# Designing a minibinder against phosphopantetheine adenylyltransferase

The target is phosphopantetheine adenylyltransferase from Spirochaetaceae.

Target sequence: MIKVVFPGSFDPPTKGHLDIIRRCSRIFDSVTVLIAEHPTKKGMFTINERLELLNEMIKDFSNVSVDYYDGLVVKYAEHNEISVIVRGLRNNSDYQYEYELDMANKVASNSIETFFINATPGMVSIKSSLVKELFGYSVDVSSFVTPNVYEAMKRRQ

Starting binder sequence: HKLTKEEKAEKGQAAFIRLYNEAKAQGNEAAAEFLKEHMKPFLDKLEEQGIPIPDDLREQFREIFS

Predicted starting complex, target first:
């Protein structure tokens, strides 16, 4: 049984995130979608709101769950008998950041591997931060997020 | 100071152009085409609202849609 964790801020969750989650759900025995963020960082959505949004997004996957952790993802993985951290890559800047993070993770634990998965080209360049920026400029972002997330974003206006 | 409707529209237009150019610079043609597809409806909506494309952005959109 191979258990993986997919960490991120998910603020907001995007269709890019869902694509990675779906691909992981077919490859691995279980997937934990992990909100990994310091509790004092302000975002568009609270941690509880993001948990609700993600749980609706993944409701039809039998092997996917959502959780929150205030700490090192590698320690969450160890505590939960998870052997793999999955990270999405969209560009070279992502790779440089993720390489450095993986090196730090290996100092903290040598039993957890990082698996990189490239974003699907058609889902690709739009980070949560850019979705927020476009939404703030009244761009229609409904095709970048799931319907429940889009409705939640509109309610914040 | 809140942005006007016209200021938001200009910033949205500039953001699309920036994202498109970044995708092209990375050789990510699929992302560039995805952005272009979403750019068109946004511009059409602005036209319906009577919000013009600023002159400094107009030439850039012509190049993207050429």
């Amino acid at each position: 049984m191979i258990k993986v964790v997919f960490p991120g801020s998910f603020d907001p969750p995007t269709k890019g995130h869902l694509d990675i989650i779906r691909r992981c759900s077919r490859i691995f025995d279980s997937v934990t979608v992990l909100i990994a963020e310091h509790p004092t960082k302000k975002g568009m959505f609270t941690i509880n709101e993001r948990l609700e949004l993600l749980n609706e997004m993944i409701k039809d996957f039998s092997n996917v769950s959502v959780d929150y952790y205030d700490g090192l993802v590698v320690k969450y993985a160890e505590h939960n008998e998870i052997s793999v951290i999955v990270r999405g890559l969209r560009n070279n800047s992502d790779y440089q950041y993720e390489y450095e993070l993986d090196m730090a993770n290996k100092v903290a634990s040598n039993s957890i591997e990082t698996f990189f998965i490239n974003a699907t080209p058609g889902m690709v360049s739009i980070k949560s931060s850019l979705v927020k920026e476009l939404f703030g400029y009244s761009v229609d972002v409904s095709s970048f997020v799931t319907p429940n997330v889009y409705e939640a974003m509109k309610r914040r206006q | 100071h809140k942005l006007t409707k016209e200021e938001k529209a200009e910033k949205g237009q500039a953001a699309f152009i920036r994202l498109y150019n970044e995708a092209k610079a990375q050789g990510n043609e699929a992302a560039a085409e995805f952005l272009k597809e979403h750019m068109k409806p946004f511009l059409d909506k602005l036209e319906e609202q009577g919000i013009p494309i600023p002159d400094d952005l107009r030439e850039q959109f012509r190049e993207i849609f050429s």

All structures and outcomes here are computed, and none has been tested by experiment.

## 1. G12Y

G12Y makes the starting design a poorer predicted binder. Binder G12, in helix 1, only grazes target Y137 and V139, and with tyrosine there the complex cannot be modelled reliably. A large ring probably does not fit where the helix runs so close to the target. The starting design remains the template, the best design so far.

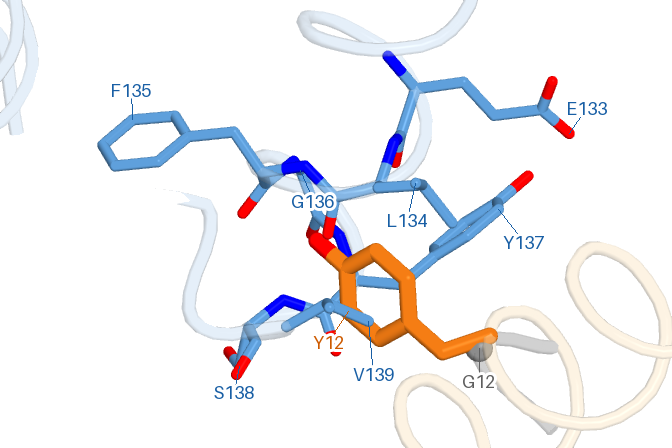
G12Y laid onto the earlier design's pose, with the old residue in gray, the new one in orange and target residues, including Y137 and V139, in blue. Dashes in these pictures mark polar contacts in a single prediction; the description keeps to bonds found in a majority of the models.

## 2. K11T/F16V/H38L/F42V

K11T/F16V/H38L/F42V is a poorer predicted binder and is set aside. In the template, binder K11 lies against target Y137, F16 and F42 rest on target V139, and H38 hydrogen-bonds to target S143 while touching F144. The variant has no dependable placement. Shortening three side chains and removing a hydrogen-bonding group plausibly costs too much, but no single mutation can be blamed.

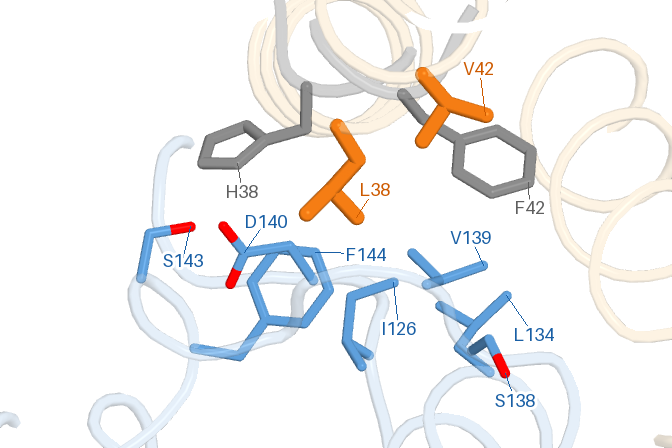
H38L and F42V laid onto the earlier design's pose, near target V139, S143 and F144.

## 3. L35F

L35F gives a better predicted binder and becomes the template. Binder L35, in helix 2, has no lasting contact with the target, whereas phenylalanine reaches target V124 and I126. The larger ring seems to span a gap to these nonpolar side chains, outweighing the loss of contact between binder H38 and target F144.

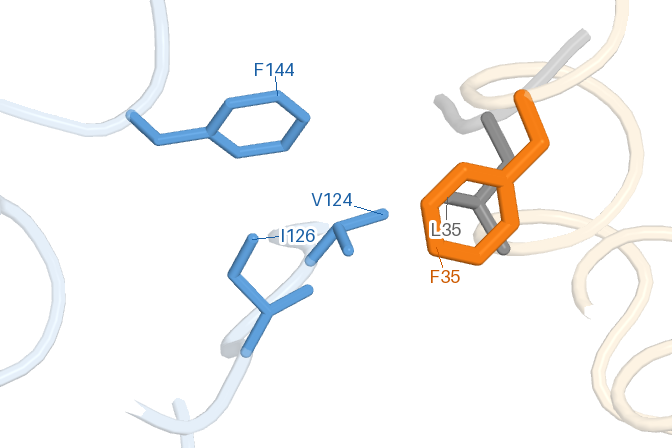
L35F with target V124, I126 and F144.

## 4. K8D

With K8D, the design is a poorer predicted binder, so lysine stays. Binder K8, in helix 1, leans on target Y137; the aspartate variant yields no trustworthy complex. Lysine's long hydrocarbon stem can cover an aromatic ring, which a short, negatively charged side chain probably cannot do.

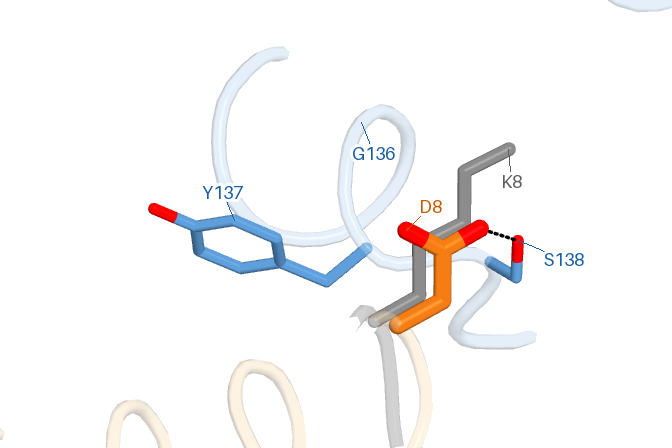
K8D with target G136, Y137 and S138.

## 5. F34H

F34H also produces a poorer predicted binder and is dropped. Binder F34, in helix 2, nestles against target V124 and F144, and with histidine the binder's position becomes uncertain. A smaller, more polar ring is likely a weak substitute on this hydrophobic surface.

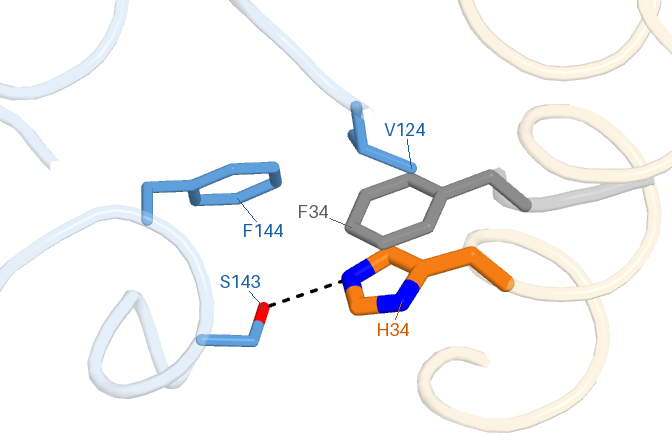
F34H with target V124, S143 and F144.

## 6. A15T

A15T is a better predicted binder and is carried forward. Binder A15, in helix 1, just brushes target L134. Threonine sits against L134 and hydrogen-bonds to target E133, so its methyl and hydroxyl groups appear well matched to these nonpolar and acidic neighbours.

Elsewhere, binder N28 gains a hydrogen bond to the backbone of target P121, F34 reaches target I126, and F35 trades I126 for target L130.

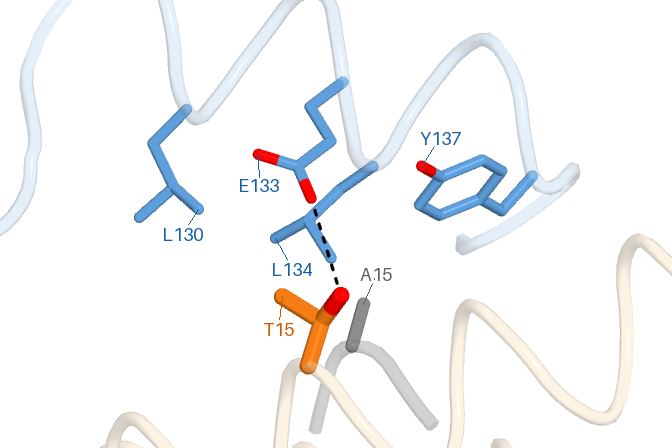
A15T with target L130, E133, L134 and Y137.

## 7. E48R

E48R is about as good a predicted binder as the template, which is retained. Neither glutamate nor arginine at this position in binder helix 2 engages the target consistently, which probably explains why reversing the charge matters so little.

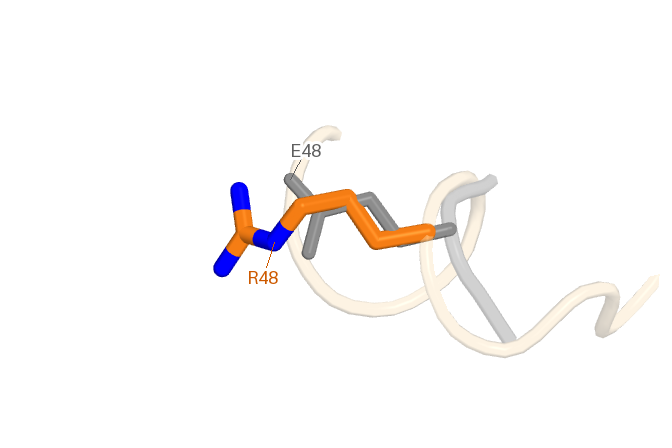
E48R, with no target residue close enough to be drawn.

## 8. T15I

T15I turns the template into a far poorer predicted binder, and threonine is kept. Binder T15 hydrogen-bonds to target E133 and contacts L134, while the isoleucine variant has no reliable model. Isoleucine is branched like threonine, but larger and without a hydroxyl. Since alanine also lacks the hydroxyl and gave a modelled interface, crowding is probably part of the penalty.

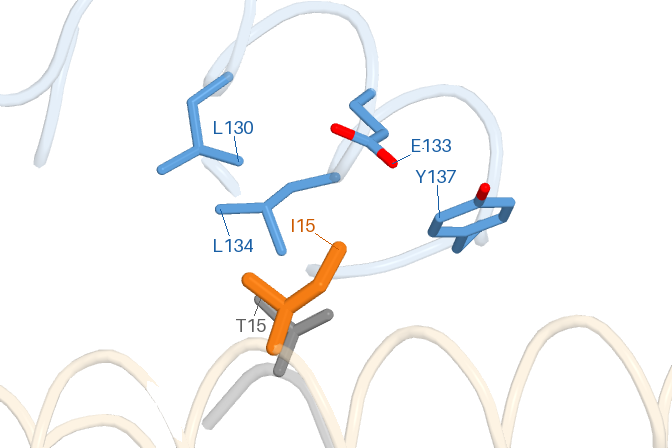
T15I with target L130, E133, L134 and Y137.

## 9. F16M

F16M yields a poorer predicted binder and is not adopted. Binder F16, in helix 1, rests on target V139, but methionine only skims V139 and L134. Binder T15 also loses its hydrogen bond to target E133, and N28 loses its hold on target P121. The flexible, unbranched side chain may seat the binder less firmly.

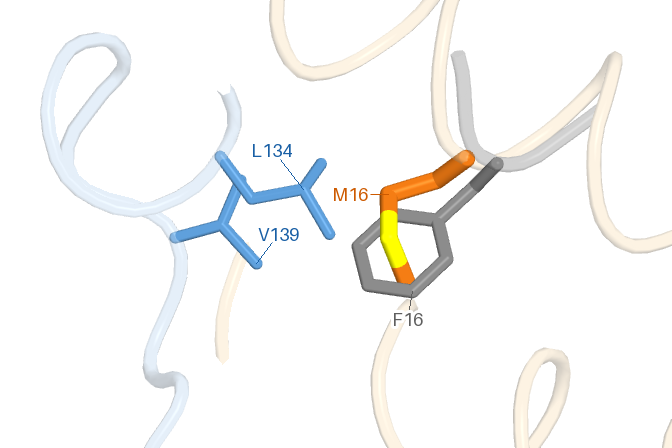
F16M with target L134 and V139.

## 10. L19H

A better predicted binder comes from L19H, which joins the template. Leucine and histidine at this position in binder helix 1 both lie against target L130. Binder F16 gains contact with target L134, while N28 no longer rests against target P121. These small shifts do not clearly explain the improvement.

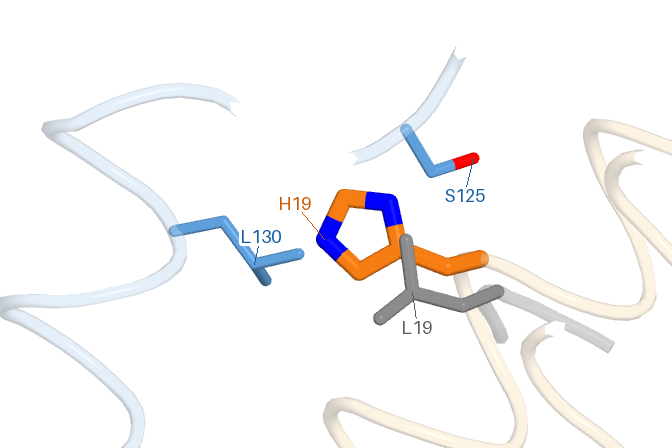
L19H with target S125 and L130.

## 11. A31K

A31K is a poorer predicted binder, leaving the template unchanged. Binder A31, in helix 2, lightly touches target P121, V124 and S125; lysine keeps only the faint contact with V124 and S125. A long, charged side chain may be awkward beside this target loop, though the contacts offer little evidence.

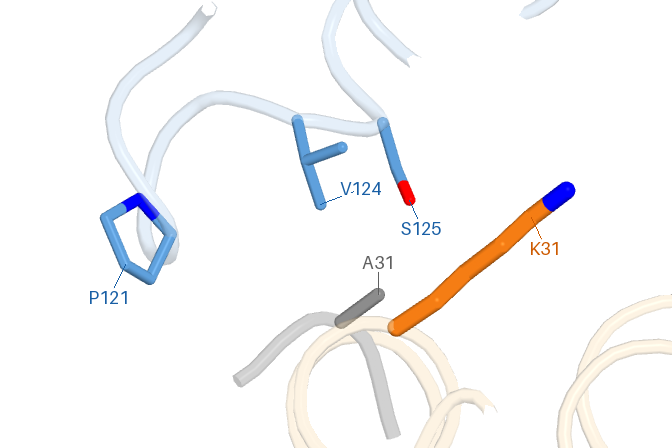
A31K with target P121, V124 and S125.

## 12. N28D/H38N/Q49E

Together, N28D/H38N/Q49E make a better predicted binder, and all three are kept. In a binder loop, N28 only grazes target V124, whereas D28 lies against target P121 and hydrogen-bonds to the backbone of G122. A carboxylate is well suited to accepting a bond from a backbone NH. In helix 2, N38 preserves histidine's hydrogen bond to target S143 but gives up the contact with F144. Position 49 stays out of the interface.

Binder A31 now meets target G122, F34 meets S143 and F35 meets F144, while binder F16 leaves target L134. The loop contact is a plausible contributor, but these mutations are not tested separately.

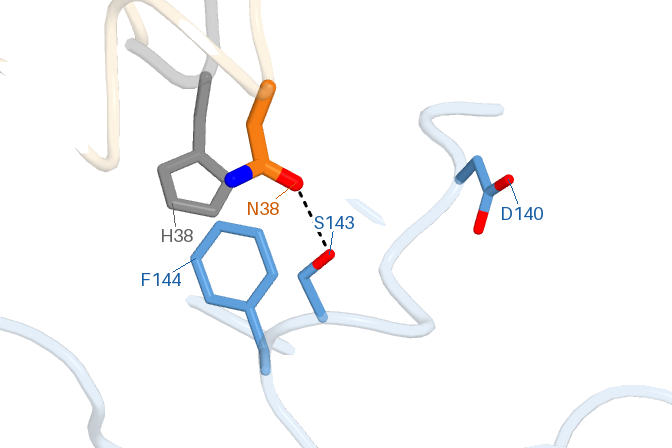
H38N with target D140, S143 and F144.

## 13. P41K

P41K makes the design a better predicted binder and enters the template. Binder P41 has no persistent target contact, and lysine only brushes target S143, while binder F16 regains target L134. Removing a proline may make helix 2 more regular, and a positive charge may suit nearby target D140, although no salt bridge appears at this stage.

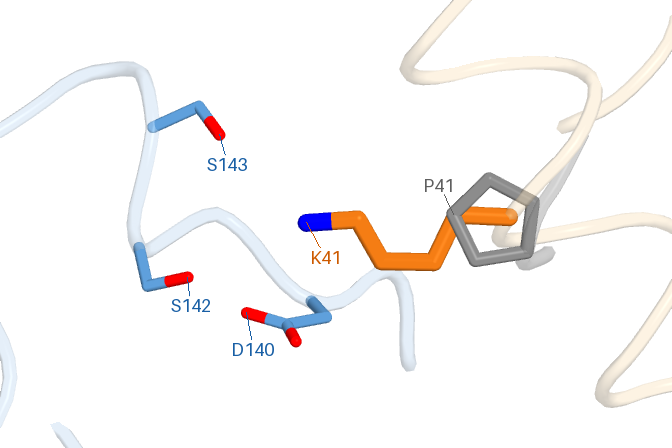
P41K with target D140, S142 and S143.

## 14. F16L/A31G/L43K/E59A

The combination F16L/A31G/L43K/E59A is a better predicted binder and replaces the template. Binder L16 covers target L134 and V139 as phenylalanine did, so an aromatic ring seems unnecessary. G31 has less contact with target G122 than alanine had, and binder N38 now reaches target F144. Positions 43 in helix 2 and 59 in helix 3 make no stable target contact before or after. The gain cannot be assigned to any one mutation.

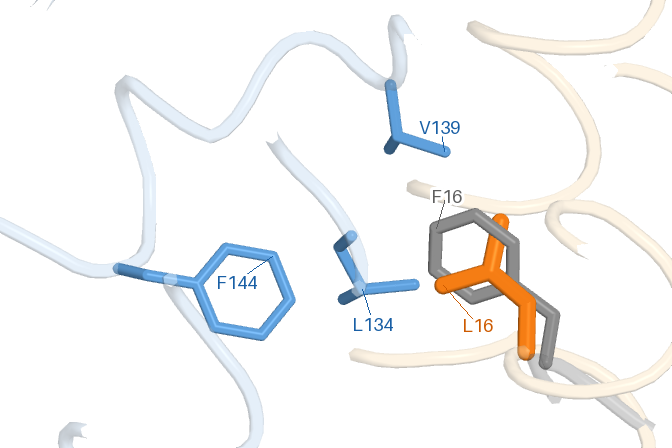
F16L with target L134, V139 and F144.

## 15. L16I

L16I leaves the design neither a better nor a poorer predicted binder, and leucine stays. Isoleucine keeps the binder's contact with target V139 but loses L134. This suggests that either branched hydrophobic side chain will serve, and that V139 is the more important partner.

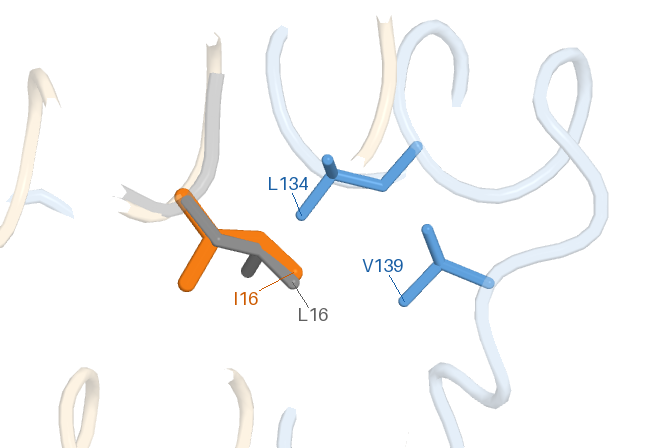
L16I with target L134 and V139.

## 16. K11V/L16M/K41F/K45N

K11V/L16M/K41F/K45N proves a poorer predicted binder and is discarded. Binder V11 still touches target Y137, and M16 still covers target L134 and V139. The losses are polar. In the template, binder K41 now forms a salt bridge with target D140, which phenylalanine can only lie against. Binder K45, in helix 2, hydrogen-bonds to the backbone of target S138, whereas the shorter asparagine merely grazes D140. Binder R18 also loses its salt bridge to target E133.

New contacts from binder H19 to target S125 and from F42 to target S138 apparently do not compensate, though the individual mutations' effects cannot be separated.

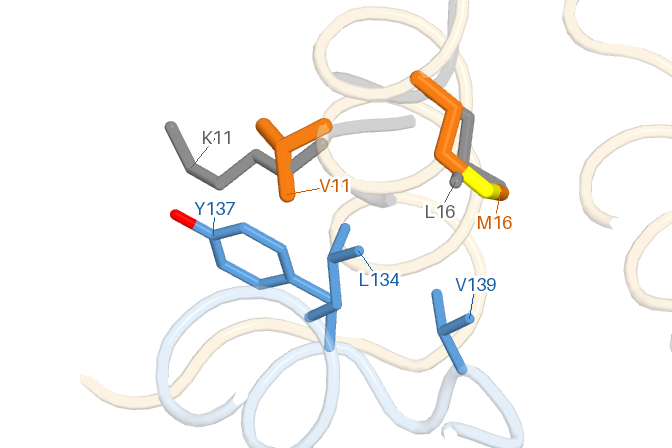
L16M and K11V with target L134, Y137 and V139.

## The best design and what the target wants

The best design is variant 14, a far better predicted binder than the starting design, with a confidently modelled interface. It carries A15T/F16L/L19H/N28D/A31G/L35F/H38N/P41K/L43K/Q49E/E59A.

Final binder sequence: HKLTKEEKAEKGQATLIRHYNEAKAQGDEAGAEFFKENMKKFKDKLEEEGIPIPDDLRAQFREIFS

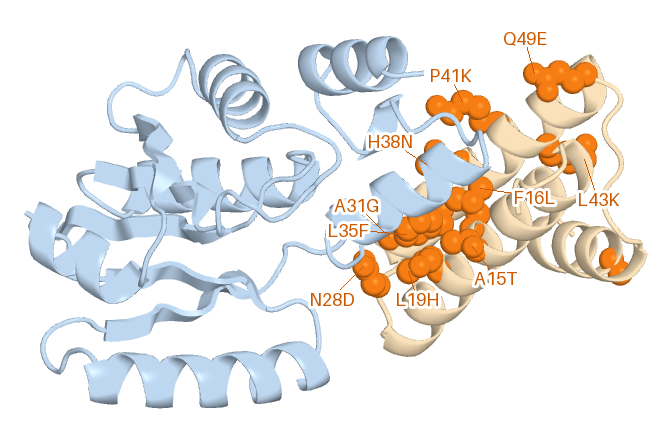
The whole final complex, with the target in pale blue, the binder in pale orange and side chains that differ from the start as orange spheres.

The predictions favor a hydrophobic centre supplied by binder helices 1 and 2. Phenylalanines at binder positions 34 and 35 cover target I126, L130 and F144 between them. Leucine or isoleucine at 16 joins F42 on target V139, and histidine suits position 19 beside target L130. Target Y137 is covered by binder L3 and the long side chains of K8 and K11.

Around this centre, the favored design places polar groups with specific partners. A small hydroxyl-bearing residue at binder position 15 and arginine at 18 engage target E133. Binder D28 bonds to the backbone of target G122, N38 to target S143, K41 to target D140 and K45 to the backbone of target S138. Of these, the evidence is strongest for T15.

The predictions argue against bulk at binder positions 12 and 15, lysine at 31, aspartate at 8, histidine at 34 and methionine at 16. They also discourage replacing several contacting side chains at once with ones that cannot make the same bonds, and they show no benefit from reversing a charge away from the interface, at 48.